# Side-chain replacements in a minibinder for a Tsukamurella CdiA protein

The target is the tRNA nuclease CdiA C-terminal domain-containing protein from Tsukamurella.

Target sequence: MFHVHALQELRRRLLISGRVDERVGKPLDRRERTVVDTLVAEGRNVTVLARARTGDSTPDIAVDGRAAEIKSSTRGNARAFAFRVGEVWDRQGTGLVFVNADESAIDHADLVGAMQALVAHGDAAYIRVIGRRADIELGRWP

Starting binder sequence: SNFPASFSREQLRAVLRRQLKEFRSVKREVLGHLAELRASGSPEAEELIREFEALLAQAERLIAERKRELAA

Structure prediction before any mutation:
């Protein structure tokens, strides 16, 4: 039933009716909210996850059942930001990351180049950079 | 539109471009399935062809809608 299964999946992909589940999740700041609202508007199902209180970084959200991080670029340089993106998530090499670049002071080309390098080196599997002037997808969403 | 009120115009346009990209991807996959089904010659393929053709029409409507919103 290859064609029947594909038909059902393709129908679902044309439905733009994403939702968000925040009942047990951490409070989102404004920049994180923008990312979540964007994904929901695109028809993704987003769950805001409970935050670890101390120590280890934990995923911020689950998007269609897959854990992902949200990172906001504001000040600093591309290298420092790339370190933050790759630092904690890197331990398994499967990181899925959404970057809010709306208010980024980092040169756009430098930011995108740094994110490309993370994906190329296997430090993240997927990075999407969402900003006022760009929406760029790097790597492959599983 | 179902977009949140906090969206900037650039964020809205970025979302529309993402939706357009996804719908075009669906259209390409639908066309691939149609090509295979039409080549099969099987009587059973007839109903599936109709269903994929309906899905193609839906994808094309969604693509046209997003293009119009981007042009505005």
């Amino acid at each position: 039933m290859f064609h029947v299964h594909a038909l059902q999946e393709l129908r679902r992909r044309l439905l733009i009716s994403g939702r968000v589940d925040e009942r047990v999740g951490k409070p989102l700041d404004r920049r994180e909210r923008t990312v979540v609202d964007t994904l929901v508007a695109e028809g993704r199902n987003v769950t805001v996850l409970a935050r670890a209180r101390t120590g280890d970084s934990t995923p911020d959200i689950a998007v269609d059942g897959r854990a992902a991080e949200i990172k906001s670029s504001t000040r600093g340089n591309a290298r420092a930001f790339a370190f933050r993106v790759g630092e904690v998530w890197d331990r398994q090499g499967t990181g899925l990351v959404f970057v809010n670049a709306d208010e980024s002071a980092i040169d756009h080309a430098d930011l995108v180049g740094a994110m490309q390098a993370l994906v190329a080196h296997g430090d993240a599997a997927y990075i999407r950079v969402i900003g006022r002037r760009a929406d760029i997808e790097l790597g492959r969403w599983p | 539109s179902n977009f949140p009120a906090s969206f900037s115009r650039e964020q809205l346009r970025a979302v529309l471009r993402r939706q357009l990209k996804e719908f075009r991807s669906v259209k390409r996959e639908v066309l691939g399935h149609l090509a295979e089904l039409r080549a099969s010659g099987s009587p059973e393929a007839e109903e599936l062809i109709r269903e994929f053709e309906a899905l193609l029409a839906q994808a094309e409507r969604l693509i046209a809608e997003r293009k119009r919103e981007l042009a505005a």

All structures and outcomes here are computed rather than measured, so read every effect on binding as a prediction.

## E29D

Q: What does shortening a glutamate in the binder's first helix, E29D, do?

A: Predicted binding stays about the same. Like glutamate, aspartate lies against target L10 and forms a salt bridge with target R13, so either acid seems long enough. The starting design remains the parent sequence, on which the next mutant is built.

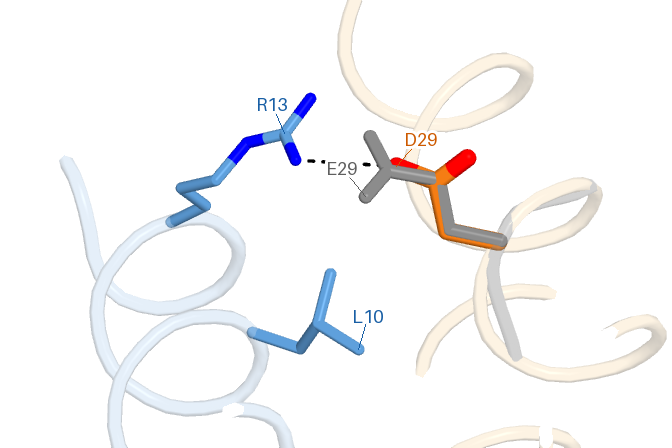
Binder E29D beside target L10 and R13, with the old side chain gray, the new one orange and target residues blue. Dashes in these pictures mark polar contacts in a single prediction; the text counts only contacts that most of the models share.

## F52I

Q: How does F52I, which trades a ring for a branched chain in the binder's second helix, fare?

A: The modelled interface deteriorates, and F52 stays. Phenylalanine rests on target H3 and L7, whereas the mutant cannot be placed reliably on the target. Isoleucine is also hydrophobic, so the ring's size or shape probably matters.

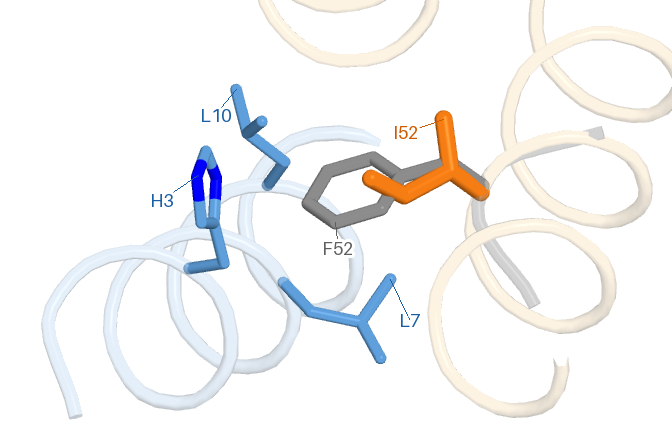
Binder F52I laid onto the parent's pose, with target H3, L7 and L10.

## A14G

Q: What follows when A14G removes a methyl group from the binder's first helix?

A: The predicted effect is neutral, and the replacement is not kept. Alanine touches target D135, while glycine has no lasting contact. Binder V15 gains packing on target A41, which may offset that small loss.

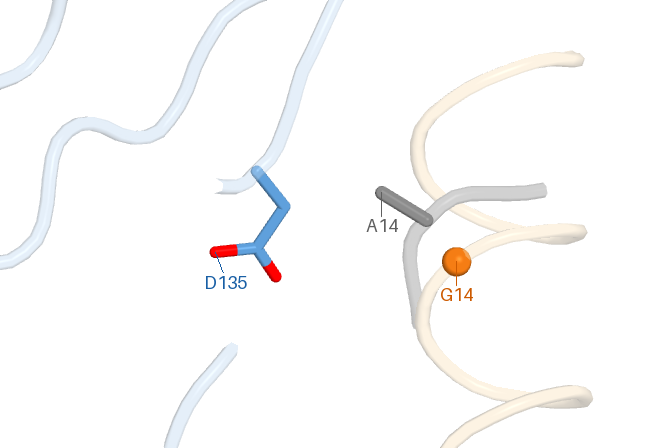
Binder A14G beside target D135.

## E22W

Q: E22W puts a large aromatic in place of an acid in the binder's first helix. What is the result?

A: The modelled interaction is about as strong as before. The salt bridge to target R13 gives way to tryptophan packing against that arginine and hydrogen-bonding to its backbone, apparently an even trade. Binder F7 also loses contact with target T38. The parent sequence keeps E22.

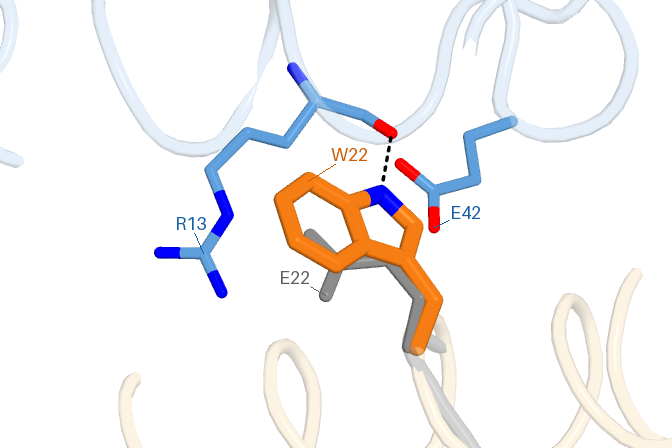
Binder E22W with target R13 and E42.

## A59W

Q: How does the binder respond to A59W in its second helix?

A: Predicted binding is weaker, so A59 stays. The small alanine sits against target L14, and with tryptophan no dependable binding arrangement emerges. There may be too little room here for an indole ring.

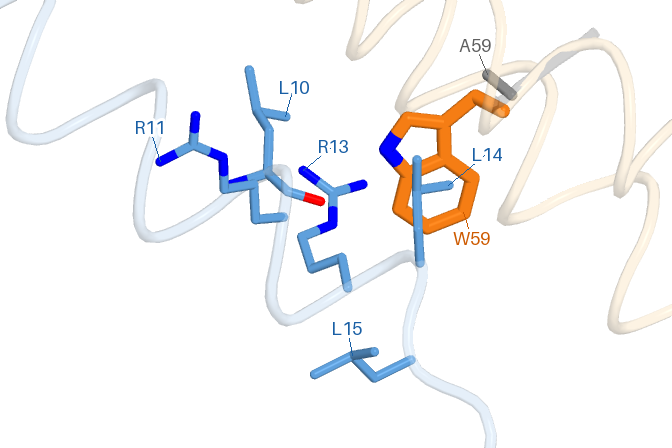
Binder A59W laid onto the parent's pose, with target L10, R11, R13, L14 and L15.

## E36A

Q: What happens when E36A trims a side chain in the binder's first helix?

A: Predicted binding hardly moves. Glutamate packs against target H3, which alanine only grazes, and binder F23 loses touch with target I16. Neither contact appears decisive in this setting. The parent sequence is unchanged.

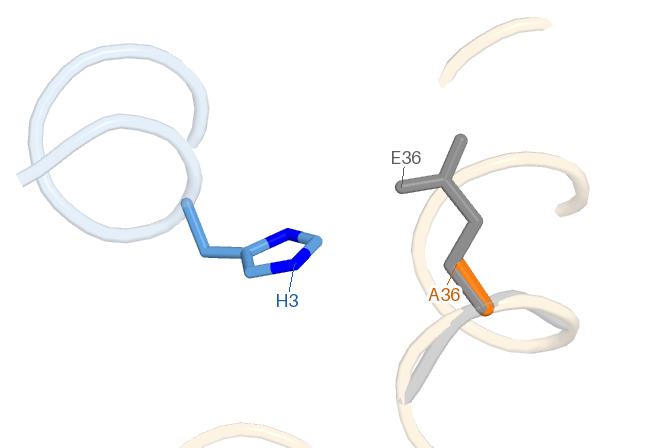
Binder E36A beside target H3.

## R18H

Q: What is the effect of R18H in the binder's first helix?

A: The modelled interaction gets much stronger, and this mutant becomes the parent sequence. Arginine forms a salt bridge with target E137 but also holds its positive charge near target R128. Histidine packs against target E42 and R128 and hydrogen-bonds to R128 and E137. A compact, mostly neutral ring that can both pack and hydrogen-bond probably suits this patch of mixed charges.

Elsewhere, binder Q11 gains hydrogen bonds to target T38 and R132, and the backbone of binder S6 also bonds to R132, while binder F3 leaves target A41.

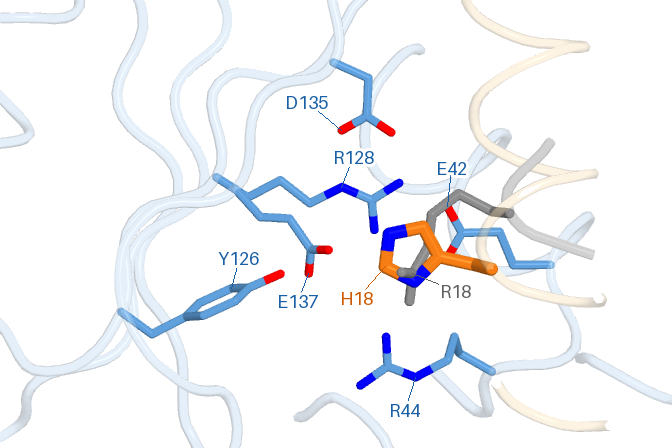
Binder R18H among target E42, R128, D135 and E137.

## Q19R

Q: Q19R adds a positive charge at the binder's next position. How does it compare?

A: It is superior by the score and is carried forward. Both glutamine and arginine lie against target I16 and hydrogen-bond to the backbone of target A41, so the contacts do not explain the gain.

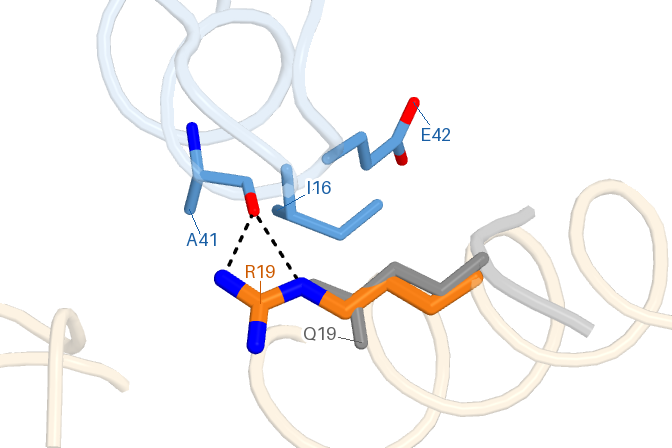
Binder Q19R with target I16, A41 and E42.

## S1Q/H18R/K27R/V30I

Q: What does S1Q/H18R/K27R/V30I, spanning the binder's N-terminus and first helix, do?

A: Predicted binding is much weaker, and the set is dropped. Binder Q1 gains contacts with target I16 and A41, R27 stays clear of the target as lysine does, and I30, like valine, only brushes target L10.

Binder H18 packs against target E42 in the parent sequence. The restored arginine makes salt bridges with target E42, D135 and E137 but again approaches the positive R128, and binder S6 and S8 lose their hold on target R132. Undoing R18H is a plausible cause, though this mutant does not isolate it.

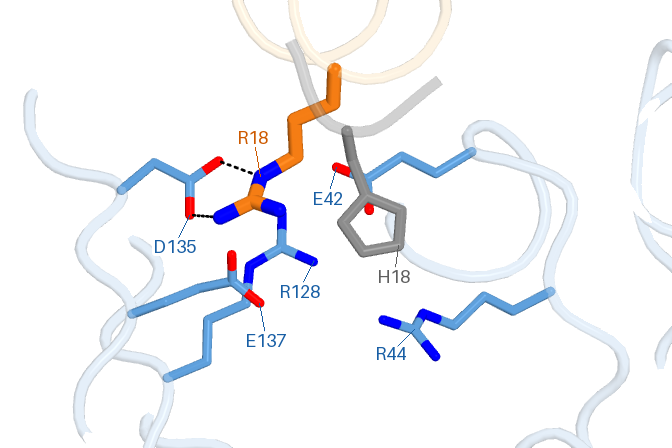
Binder H18R among target E42, R128, D135 and E137.

## V26Q

Q: How does a polar replacement in the binder's first helix, V26Q, turn out?

A: The predicted effect is strongly negative, so V26 stays. Glutamine meets the same target residues as valine: L10, R13 and L14. Its longer, polar side chain probably fits these leucines less well than a compact hydrophobic one. Binder R19 and F23 also lose target I16, and binder R17 loses its salt bridge to target D135, although binder K21 gains one to target E137.

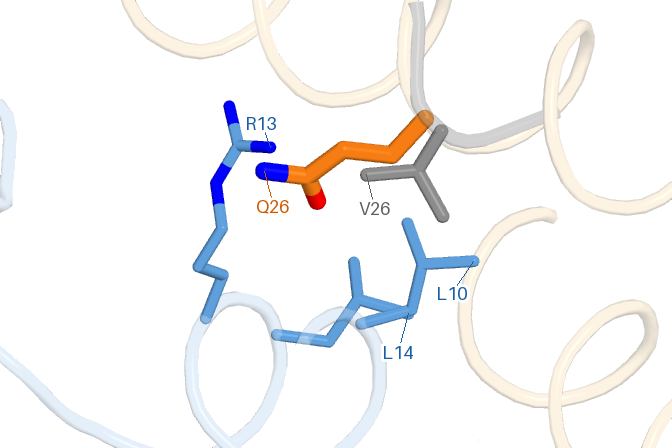
Binder V26Q with target L10, R13 and L14.

## R61E

Q: What comes of reversing a charge in the binder's second helix with R61E?

A: The mutant is about level with the parent sequence and is not adopted. Neither side chain has a persistent contact with the target, which likely explains the indifference.

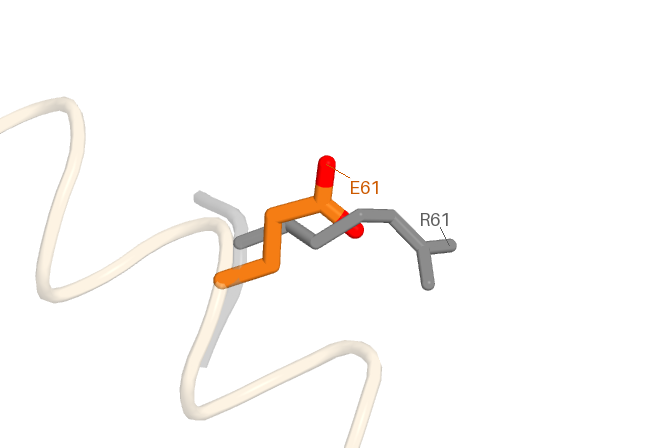
Binder R61E, with no target residue near enough to draw.

## F3Q/S8F/E51M/Q58I

Q: F3Q/S8F/E51M/Q58I alters the binder's N-terminal loop and second helix. What follows?

A: The modelled interface deteriorates sharply, and nothing is kept. Binder S8 touches target R132 and hydrogen-bonds to its backbone, while F8, lacking a hydroxyl, makes no stable contact. Binder M51 still meets target L7 but cannot form glutamate's salt bridge to target R11. Binder position 3 stays off the target, and position 58 stays on target L14.

The binder also shifts, with its S6 losing target R132 and its F7 losing target D37 and A41. The lost polar contacts may contribute, but no single replacement can be blamed.

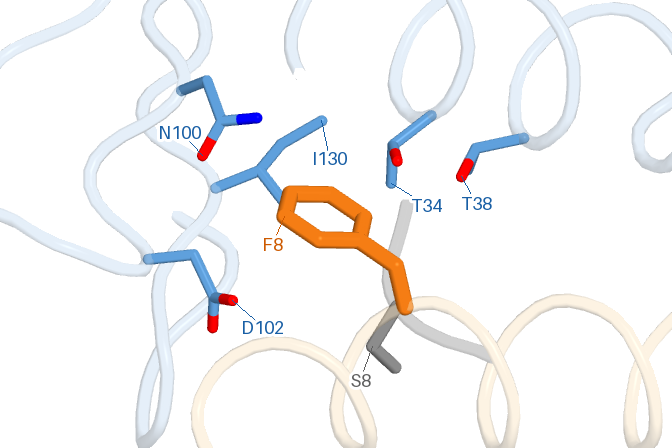
Binder S8F with target T34, T38, N100, D102 and I130.

## S8Q/E10Q/E51K/L55W

Q: How does S8Q/E10Q/E51K/L55W, across the binder's loop and both helices, fare?

A: It is far inferior by the score and is discarded. No trustworthy placement emerges, leaving only the old contacts as clues. Binder S8 and E10 meet target R132 and R133 respectively, binder E51 pairs with target R11, and binder L55 nestles against target L10, R11 and L14. Lysine could repel R11 and tryptophan could crowd the leucines, but these effects are not separated.

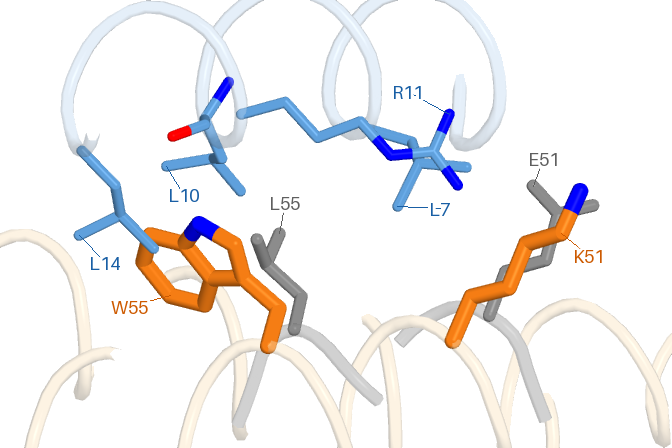
Binder L55W and E51K laid onto the parent's pose, with target L7, L10, R11 and L14.

## S6T/E10S/L37V/A59I

Q: What is the outcome of S6T/E10S/L37V/A59I, also spread over the binder's loop and helices?

A: The modelled interaction gets much weaker, and the parent sequence stands. Binder T6 lacks the backbone hydrogen bond that S6 makes to target R132, and binder position 10 moves from target R133 to R132. Binder S8 and Q11 also lose hydrogen bonds to R132. Binder V37 and I59 retain contact with target H3 and L14 respectively. Disruption around R132 is a reasonable suspect, though any of the replacements could contribute.

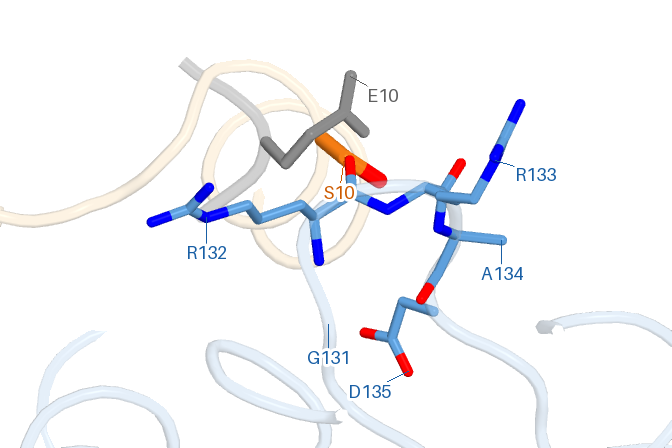
Binder E10S beside target G131, R132, R133, A134 and D135.

## V26W

Q: What does an aromatic replacement in the binder's first helix, V26W, bring?

A: Predicted binding is weaker, and valine is retained. Tryptophan keeps the contacts with target L10, R13 and L14 and adds a hydrogen bond to the L10 backbone. However, binder E22 loses its salt bridge to target R13, binder F23 leaves target L14, and binder R19 leaves target I16. The bulky ring seems to fit at its neighbours' expense.

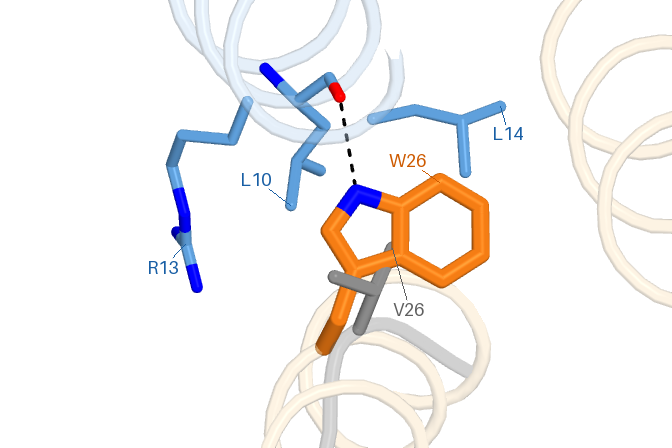
Binder V26W with target L10, R13 and L14.

## E22M/L37F/F52I/Q58K

Q: How does E22M/L37F/F52I/Q58K, affecting both binder helices, compare?

A: The predicted effect is large and negative, so the set is rejected. Binder M22 exchanges the salt bridge with target R13 for packing on target G43 and R44, and binder F37 loses target H3. Binder I52 meets target L7 and L10 instead of H3 and L7. Binder K58 moves from target L14 to L15, near the like charge of target R11. F52I is unfavourable alone in an earlier parent sequence and may contribute, but its share here is unknown.

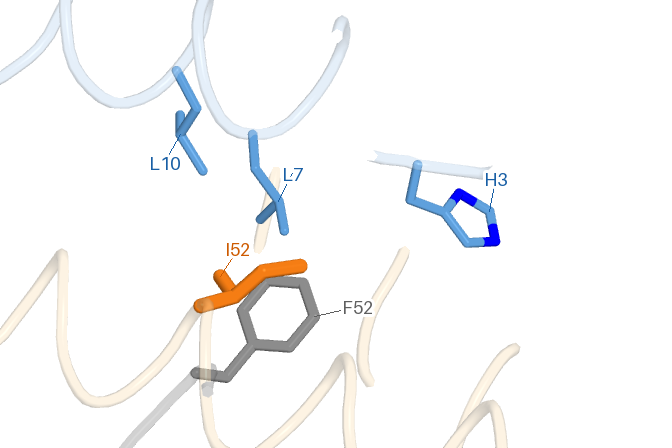
Binder F52I with target H3, L7 and L10.

## V30I

Q: What does V30I, in the binder's first helix, do by itself?

A: Predicted binding is essentially unchanged, and V30 stays. Both side chains merely skim target L10. This suggests that V30I alone does not account for the decline of S1Q/H18R/K27R/V30I.

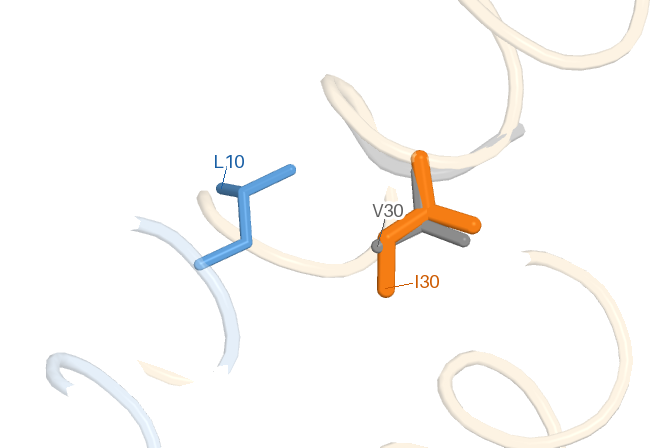
Binder V30I beside target L10.

## H18N

Q: H18N swaps a ring for a small amide in the binder's first helix. What happens?

A: The modelled interface deteriorates greatly, so H18 remains. Asparagine keeps the packing on target E42 and adds a hydrogen bond to it, but binder Q11 loses its hydrogen bonds to target T38 and R132. Avoiding a positive charge at this position is evidently not enough. Histidine's shape may also help seat the neighbouring stretch of helix.

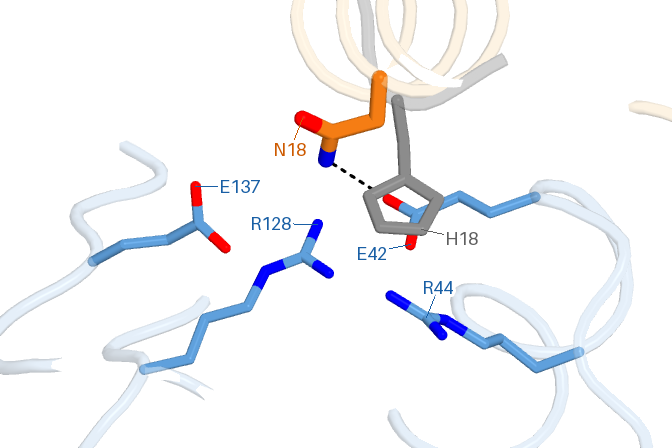
Binder H18N among target E42, R44, R128 and E137.

## K21R/E51Q/A54S/A72Q

Q: What results from K21R/E51Q/A54S/A72Q, in the binder's helices and C-terminus?

A: Predicted binding is stronger, and the whole set is kept. Binder R21 forms a salt bridge with target E137, whereas lysine has no consistent partner. Binder Q51 stays against target L7 and turns the salt bridge with target R11 into a hydrogen bond. Binder positions 54 and 72 engage the target neither before nor after. The new salt bridge may help, but the gain belongs to the set.

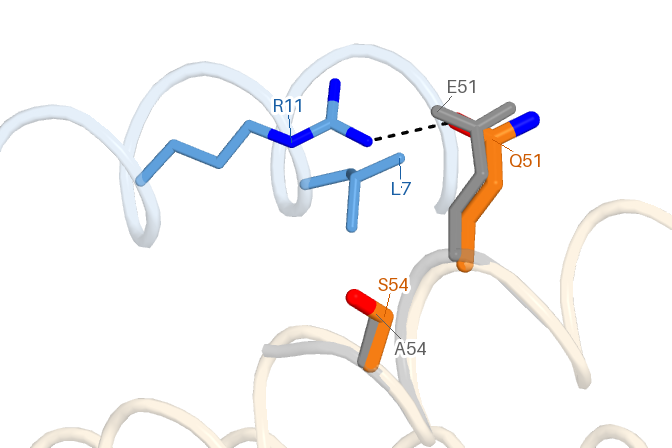
Binder E51Q and A54S with target L7 and R11.

## R18H/Q19R/K21R/E51Q/A54S/A72Q

The best design overall carries these replacements. Its interface is modelled with confidence, and its predicted binding is much stronger than that of the starting design.

Final binder sequence: SNFPASFSREQLRAVLRHRLREFRSVKREVLGHLAELRASGSPEAEELIRQFESLLAQAERLIAERKRELAQ

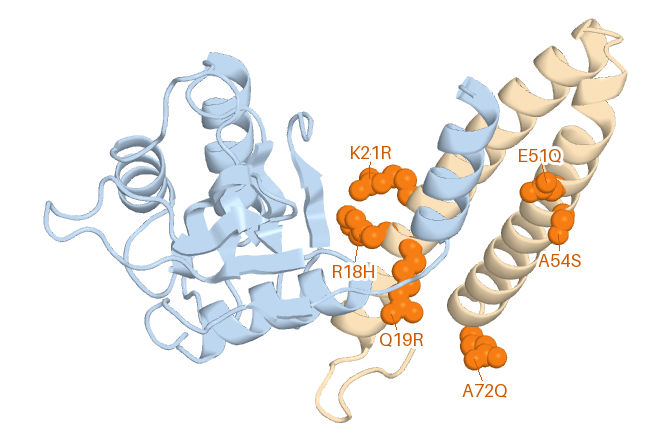
The final complex, with the target pale blue, the binder pale orange and side chains that differ from the start as orange spheres.

Along the target helix bearing H3, L7, L10 and L14, the predictions favor closely fitted hydrophobic side chains: a compact valine at binder position 26, an aromatic ring at 52 and a small alanine at 59, alongside binder F23, L37 and L55. Target R13 and R11 take acidic or polar partners, here binder E22, E29 and Q51, though position 22 also tolerates tryptophan.

At the mixed charges of target E42, R128, D135 and E137, the predictions favor histidine at binder position 18, with arginine at 19 and, as part of a set, at 21. They also favor designs that preserve the hydrogen bonds from binder S6, S8 and Q11 to target R132.

The binder replacements to avoid, by these predictions, are arginine or asparagine at 18, glutamine or tryptophan at 26, isoleucine at 52, tryptophan at 59, and combinations that loosen the N-terminal loop's hold on target R132.